# Mutating an antibody Fv against the toxin RelE

The starting design is an antibody Fv modelled against the addiction module toxin RelE from unclassified Gammaproteobacteria. Every structure and binding effect here is computed, not measured.

Target: MRIFKTKSFHRWAKCESVSDVMLKKAVNEITQGLIDADLGGGLLKKRVARQGEGKRSGFRILIAYRPTVRLIFLFGYAKNERDNIIQSELILLRDFSRHFLNDSDMEMQVRIKRGELIEVF

Starting design: VH: QVQLVQSGPEVKKPGASVKVSCKASGYFFELFAISWVRQAPGQGLEWLGWIFTFFPSENYAQKFQGRVTMTTDTSTSTASMELRSLRSDDTAVYYCARDNHIDYKDKDGKYVTWFDPWGQGTLVTVSS VL: DIQMTQSPVSLSASVGDRVTITCRASQSIGNFLNWYQQKPGRAPKLLIYYTSTLHTGGPSRFSGRGSETEFSLTISSLQPEDFATYYCQQIYDDPTTFGQGTKLEIK

Predicted structure:
């Protein structure tokens, strides 16, 4: 299964010191069904602990996931910035999720070439 | 509250440049494009382009290609539009608007978009 | 560029009247059309998107219809706050373009 980050998520993860190692741990948990919410359209919410903190006070990450196909880290935020995603954001994120999950492998390669997505190895 | 607040009015001479800023609040700034639209006195609305931080990408109307530059600063949730080589017919109120650009495609693969909310507008006057 | 032509350019009406404003596209645009309301000195405000979907919290007296090249905005019973300029916008092709506006004035 191929794993990607959006450019926006990559910038956020770098600023918040969220490593690819931490992201791969989150992927393992997600594939085991350990998620905090299913938001529809393949969009999931997952809590990720900050260094030295529990998951409840750490980061929230939004992921597009279709088992055996691909996983895309879309957006991340800290709980102290926001408690909830507003409806207009949720609609947009679901649309991004469907779009990324329904793309052919060729279309995904175009996105990587454009710098919209970064693969996680 | 989703809100866009723009910089104050500008008076410029022909040939100068202007930069209008637009500060967003109440939503995740990176998730939406910002469109820029102008309205000359007593006239209708004219789209200049959009900028989107998420991917990133931008798209300028052909009429403004080469004269306009749009940027964003995610740390301050601020979009900016710079218009260069100003002429008297660039006198207008310039609006930023949150572009609800959903990859929700109709059956024809077209995006459904709309502008909501709009900033309060910035009057730019270009006079000799 | 797709040209959007509104009619009438201006209109006088009384509170309680039923008003219809039309918008014509220079080519077929499917249902990719929005309506905005603008009061003097104010920014435009979304009323209707995708031909007929009323924006959340918008007054139910506003309705949109049409397809392809012919569209209309109807106000079923005019209120004092509805006196404004109305713009259609095509969202089918770049650049997105607006009609020239219809000014609705009190009679």
């Amino acid at each position: 299964m191929r794993i990607f980050k959006t450019k926006s998520f990559h910038r956020w993860a770098k600023c918040e010191s969220v490593s690819d190692v931490m992201l791969k741990k989150a992927v393992n948990e997600i594939t085991q069904g350990l998620i905090d919410a299913d938001l529809g359209g393949g969009l999931l919410k997952k809590r990720v602990a900050r260094q030295g903190e529990g998951k409840r006070s750490g980061f929230r990450i939004l992921i597009a996931y279709r088992p055996t196909v691909r996983l895309i880290f879309l957006f991340g935020y800290a709980k102290n910035e926001r408690d909830n995603i507003i409806q207009s954001e949720l609609i947009l994120l679901r649309d991004f999720s469907r779009h990324f999950l329904n793309d052919s492998d060729m279309e995904m390669q175009v996105r990587i070439k454009r710098g919209e997505l970064i693969e996680v190895f | 509250q989703v809100q866009l607040v723009q910089s104050g009015p500008e008076v410029k001479k022909p040939g100068a440049s202007v930069k209008v800023s637009c500060k967003a609040s109440g939503y995740f700034f990176e998730l939406f494009a910002i469109s820029w639209v102008r309205q000359a006195p007593g006239q209708g609305l004219e789209w200049l382009g959009w900028i989107f931080t998420f991917f990133p990408s931008e798209n300028y109307a052909q009429k403004f290609q080469g004269r306009v530059t749009m940027t964003t600063d995610t740390s301050t949730s601020t979009a900016s539009m710079e218009l260069r080589s100003l002429r008297s017919d660039d006198t207008a109120v310039y609006y930023c608007a949150r572009d609800n650009h959903i990859d929700y495609k109709d059956k024809d693969g077209k995006y459904v978009t709309w502008f909501d909310p709009w900033g309060q507008g910035t009057l730019v006057t270009v006079s000799s | 560029d797709i040209q959007m032509t509104q009619s009438p350019v201006s209109l006088s009406a009384s509170v309680g009247d039923r008003v219809t404003i039309t918008c014509r596209a220079s080519q077929s645009i499917g249902n990719f059309l929005n309506w905005y309301q603008q009061k003097p000195g104010r920014a435009p405000k979304l009323l209707i998107y995708y031909t007929s979907t009323l924006h959340t919290g918008g007054p139910s007296r506003f309705s949109g219809r049409g397809s392809e090249t012919e569209f209309s905005l109807t106000i079923s019973s005019l209120q004092p706050e509805d006196f404004a300029t109305y713009y259609c916008q095509q969202i089918y092709d770049d650049p997105t373009t607006f009609g020239q506006g219809t000014k609705l004035e009190i009679k």

Numbering is sequential along each chain, and binder residues are marked VH or VL. The Fv sits on RelE through its VH loops. In CDR-H1, VH F28, L31 and F32 gather around target E89, while VH E30 pairs with target R11. In CDR-H2, VH F52, F54 and F55 meet target F96, and CDR-H3 reaches target D95 and H99.

## VH F55->K and VH K105->W

VH F55 rests against target F96, F100 and E116, while VH K105 grazes target H99. What happens when they become lysine and tryptophan?

Predicted affinity falls sharply, and the mutant cannot be placed reliably. Lysine probably makes a poor partner for two target phenylalanines, though the tryptophan may share the blame.

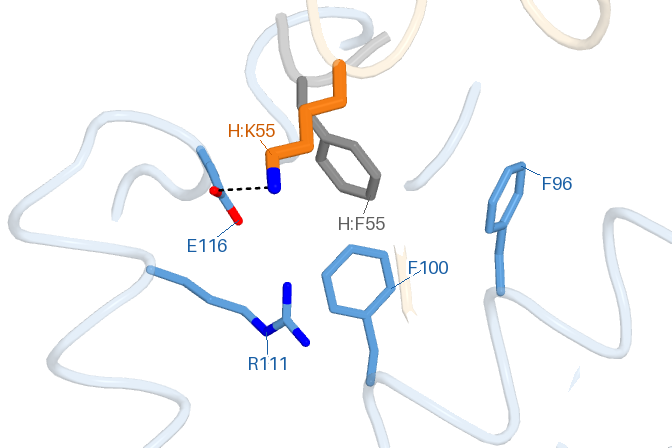
VH F55->K near target F96, F100, R111 and E116, with the old side chain gray, the new one orange and target residues blue. Each close-up shows one of several predicted models, with close polar atoms joined by dashes; only those that persist from model to model count as bonds in the text.

## VL F32->Y

VL F32, in CDR-L1, has no consistent contact with RelE. Does adding a hydroxyl matter?

Computed binding hardly moves, and the starting design remains the running best. The tyrosine also stays clear of the target, which probably explains the indifference, although VH D103 loses its packing against target D95.

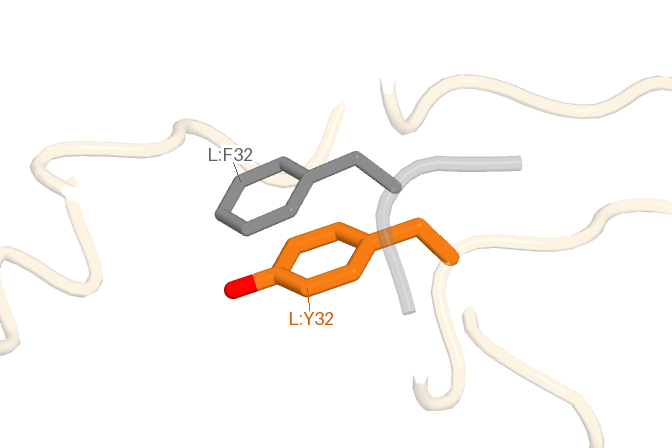
VL F32->Y, with no target residue close enough to draw.

## VH Y27->T

VH Y27 only brushes target R82, I86 and E89. How does a smaller threonine fare?

It is predicted to be severely damaging, leaving no dependable pose. Such light contacts do not explain the loss; the ring may instead support the shape of CDR-H1.

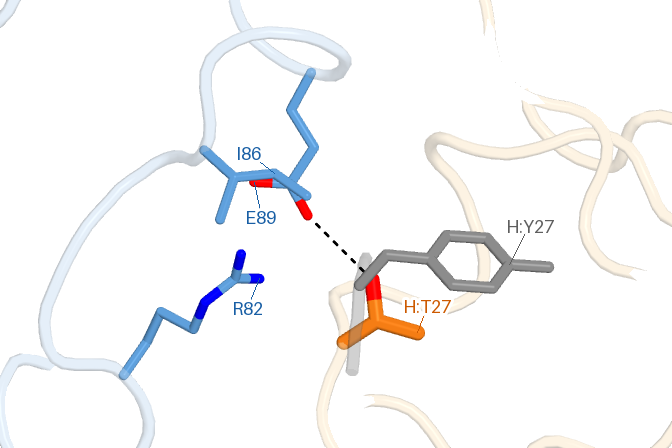
VH Y27->T beside target R82, I86 and E89.

## VH F32->H and VH F54->Y

VH F32 lies against target S88, E89 and L92, and VH F54 against target T6, S8, L74 and F96. What do more polar rings do here?

Computed binding goes down, and the pose becomes uncertain. Both sites include hydrophobic surface, where burying a polar group could be costly, but the two effects cannot be separated.

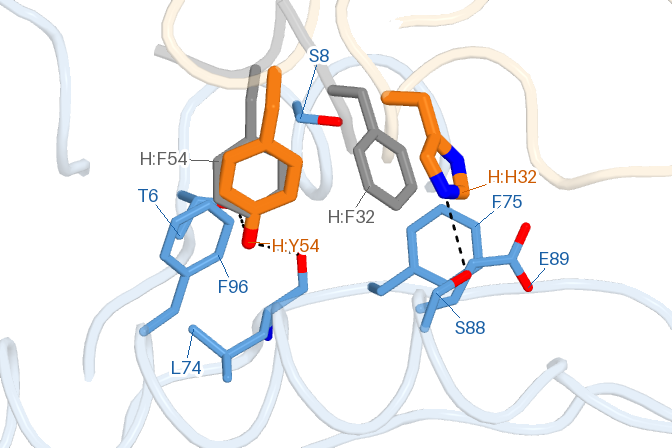
VH F54->Y and F32->H among target T6, S8, L74, F75, S88, E89 and F96.

## VH L31->Q and VH Y104->R

VH L31 nestles among target F75, E89 and L93, whereas VH Y104 skims target R98. What follows from glutamine and arginine?

The result is a large predicted loss, with no trustworthy placement. Glutamine may suit the greasy site poorly, and arginine may be repelled by target R98. Either could be responsible.

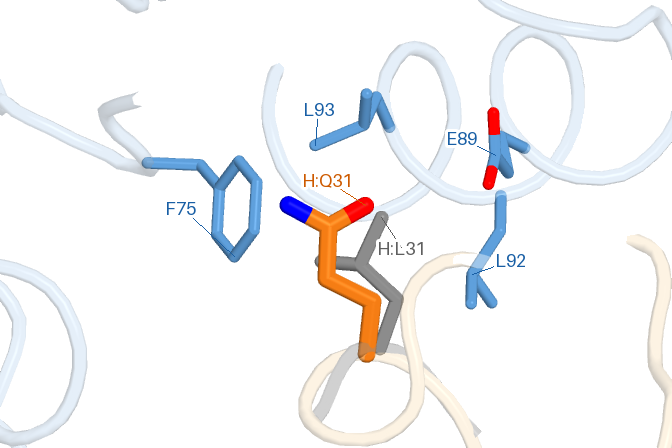
VH L31->Q near target F75, E89, L92 and L93, with the mutant laid onto the earlier pose.

## VH F54->I and VH Y104->I

VH F54 contacts target T6, S8, L74 and F96, and VH Y104 lightly touches target R98. What if both rings become isoleucine?

The pair is predicted to diminish binding greatly, and no reliable pose emerges. Hydrophobicity alone seems insufficient at one or both positions, perhaps because a branched chain cannot fill the space of a flat ring.

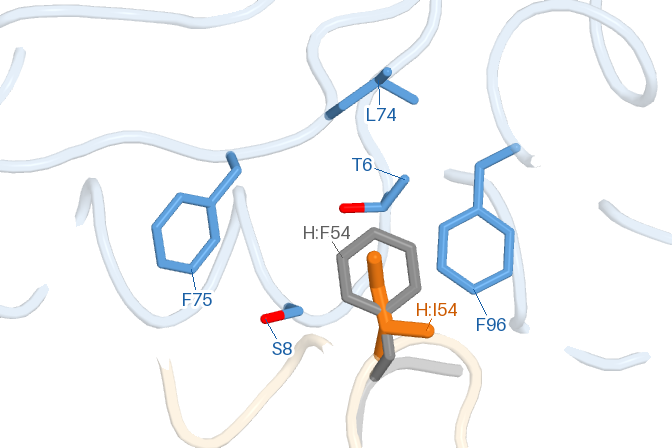
VH F54->I with target T6, S8, L74, F75 and F96.

## VH P56->D

VH P56, in CDR-H2, leans on target K7. What does aspartate change?

Predicted affinity rises steeply, and this mutant becomes the running best. VH D56 keeps the contact and forms salt bridges with target K7 and R11, so charge complementarity is the likely reason. Hydrogen bonds also appear from VH R98 to target S88, VH D103 to target D95 (through backbone) and VH Y111 to target H99.

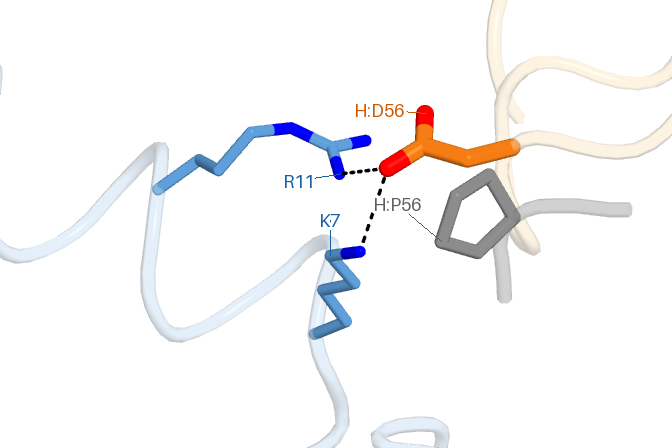
VH P56->D beside target K7 and R11.

## VH D103->E and VH K105->F

VH D103 touches target H99 and has a backbone hydrogen bond with target D95, close to that residue's like charge. VH K105 grazes target N102. How do glutamate and phenylalanine compare?

They are predicted to diminish binding and are dropped. VH E103 still touches H99 and sits near D95's charge, but lacks the backbone bond. VH F105 finds no lasting contact, and VH R98 loses its bond to target S88. The missing bonds may explain the decline, but neither mutation is isolated.

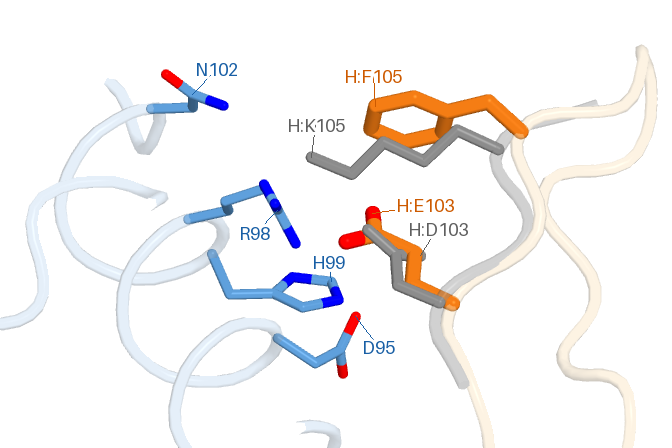
VH D103->E and K105->F near target D95, R98, H99 and N102.

## VH F52->R

VH F52 rests against target F96. What is the effect of arginine?

It is predicted to be tolerated, without displacing the running best. The arginine makes no stable target contact, while VH F54 picks up packing with target L74. The ring at VH 52 therefore seems dispensable.

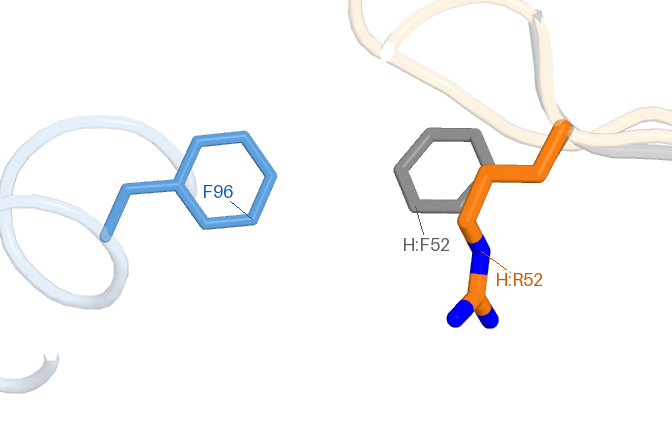
VH F52->R next to target F96.

## VH D56->K

VH D56 forms salt bridges with target K7 and R11. What does reversing its charge do?

Computed binding drops steeply, and the mutant has no dependable pose. Lysine cannot make those bridges and is probably repelled by both basic residues.

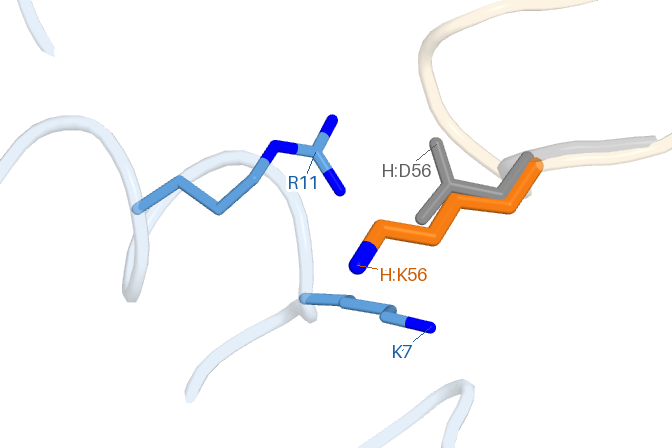
VH D56->K near target K7 and R11, with the mutant laid onto the earlier pose.

## VH F32->V

VH F32 spans target S88, E89 and L92. How does valine perform there?

A large loss is predicted. Valine retains only a faint contact with L92. Also gone are the VH D56 bridge to target R11, VH H101's contact with target F96 and VH Y111's bond to target H99. The larger ring probably helps seat the whole interface.

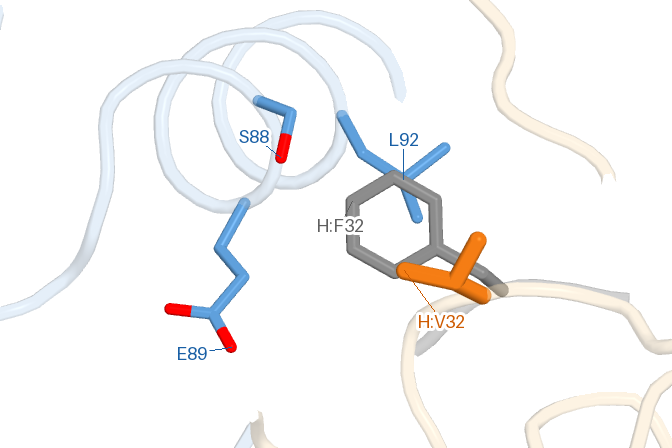
VH F32->V with target S88, E89 and L92.

## VH Y111->R

VH Y111, in CDR-H3, lies against target H99 and hydrogen-bonds to it. What comes of arginine?

The mutation is predicted to boost binding and joins VH D56 in the running best. VH R111 trades the H99 contacts for a salt bridge with target D95, plausibly a good exchange because that acid also lies near the acidic VH D103.

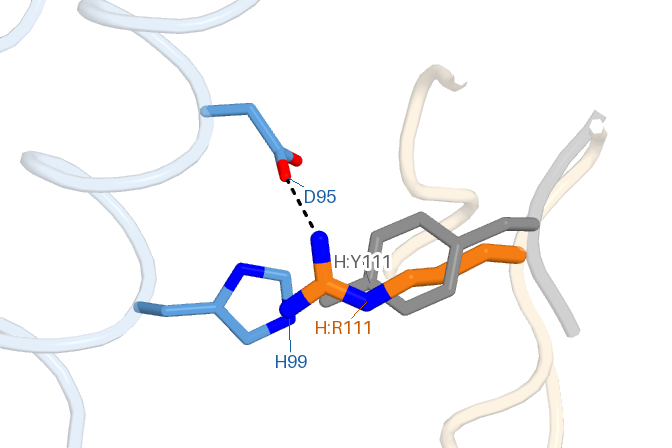
VH Y111->R near target D95 and H99.

## VH D56->G

VH D56 touches target K7 and pairs with both K7 and R11. What if glycine removes the side chain?

Predicted affinity falls, so aspartate stays. Glycine just grazes K7 and forms neither bridge. This suggests that the earlier gain came from the acid rather than simply from removing proline.

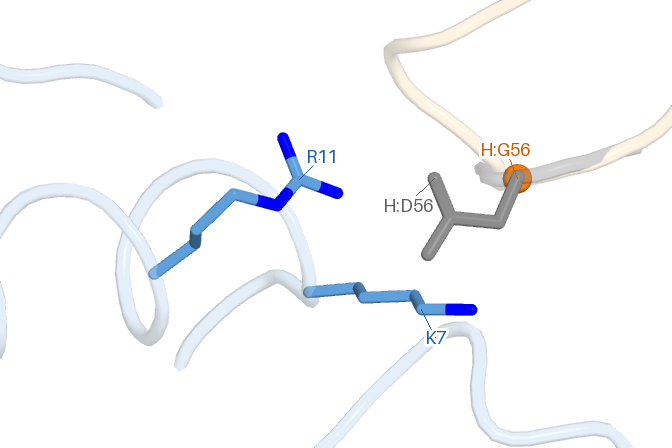
VH D56->G beside target K7 and R11.

## VH I102->P and VH D103->E

VH I102 brushes target I91 and D95. VH D103 hydrogen-bonds to target H99 and, through backbone, to the like-charged target D95. What do proline and glutamate do together?

They are predicted to be advantageous, and both enter the running best. VH P102 lightly touches target L92, D95 and F96. VH E103 keeps the backbone bond, lies against target F96 and H99, and forms a salt bridge with the target's own R111, no longer crowding D95's charge. VH Y104 gains a backbone bond to D95, while VH F52 and H101 lose packing against target F96 and L92, respectively.

Proline may reshape the loop so that glutamate reaches a new partner. Since VH D103->E was part of an earlier predicted loss, context seems to matter, and neither mutation earns sole credit.

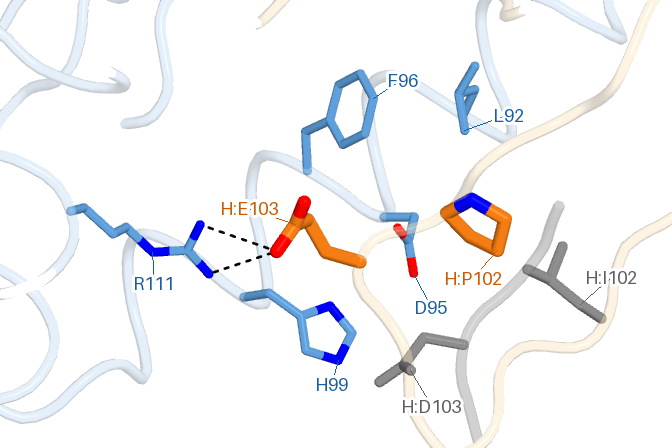
VH D103->E and I102->P near target L92, D95, F96, H99 and R111, with the old binder laid onto the new pose.

## VH F52->R and VH T53->A

VH F52 now only skims target F96, and VH T53 has a backbone hydrogen bond with target R11. How do arginine and alanine fare?

Computed binding is essentially unchanged, and neither is kept. VH R52 lies against F96, while VH A53 only brushes R11. VH F54 gains contact with target L74, and VH F55 shifts from target E116 to F96. VH E103 swaps its bridge to target R111 for a hydrogen bond to target H99, which VH Y104 no longer leans on. These changes may roughly cancel.

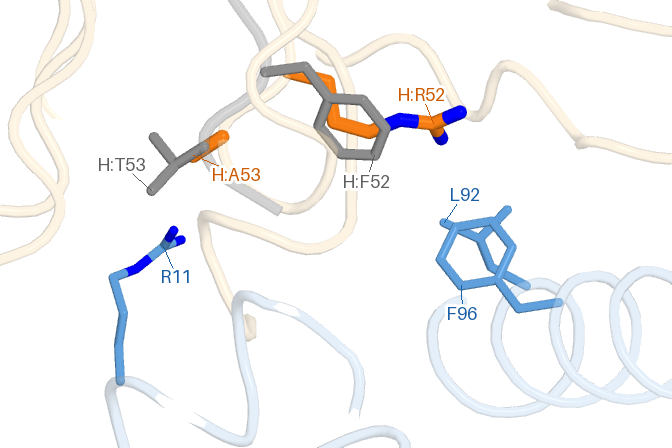
VH F52->R and T53->A near target R11, L92 and F96.

## What RelE wants from a binder

The best design overall carries VH P56->D, I102->P, D103->E and Y111->R. Its modelled interface is confident, with a large predicted gain over the start.

Final design: VH: QVQLVQSGPEVKKPGASVKVSCKASGYFFELFAISWVRQAPGQGLEWLGWIFTFFDSENYAQKFQGRVTMTTDTSTSTASMELRSLRSDDTAVYYCARDNHPEYKDKDGKRVTWFDPWGQGTLVTVSS VL: DIQMTQSPVSLSASVGDRVTITCRASQSIGNFLNWYQQKPGRAPKLLIYYTSTLHTGGPSRFSGRGSETEFSLTISSLQPEDFATYYCQQIYDDPTTFGQGTKLEIK

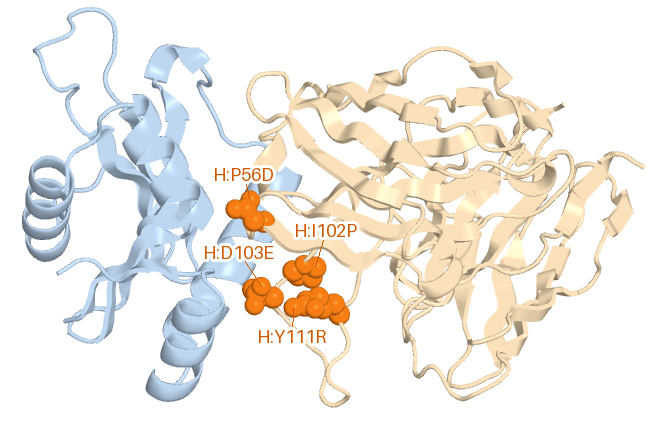
The final complex, with the target pale blue, the binder pale orange and side chains that differ from the start as orange spheres.

The predictions favor a hydrophobic core with matched charges around it. The core has VH F28 and L31 against target F75, VH F32 against target L92, and VH F54 and F55 at the target's F96 and F100 patch. Among these, only the need for bulk at VH 32 is shown by a single mutation; VH F28 is untested, and the others changed only in pairs. An aromatic ring is also favored at VH 27, despite its sparse contacts.

Around the core, the predictions favor an acid at VH 56 for target K7 and R11, alongside the untested VH E30. They also favor arginine at VH 111 for target D95, and VH P102 together with E103, which reaches target R111. VH 52 and VL 32 accept the substitutions tried, without predicted benefit. The predictions argue against lysine or glycine at VH 56, shrinking VH 27 or 32 and, more tentatively, adding polar groups to the hydrophobic core.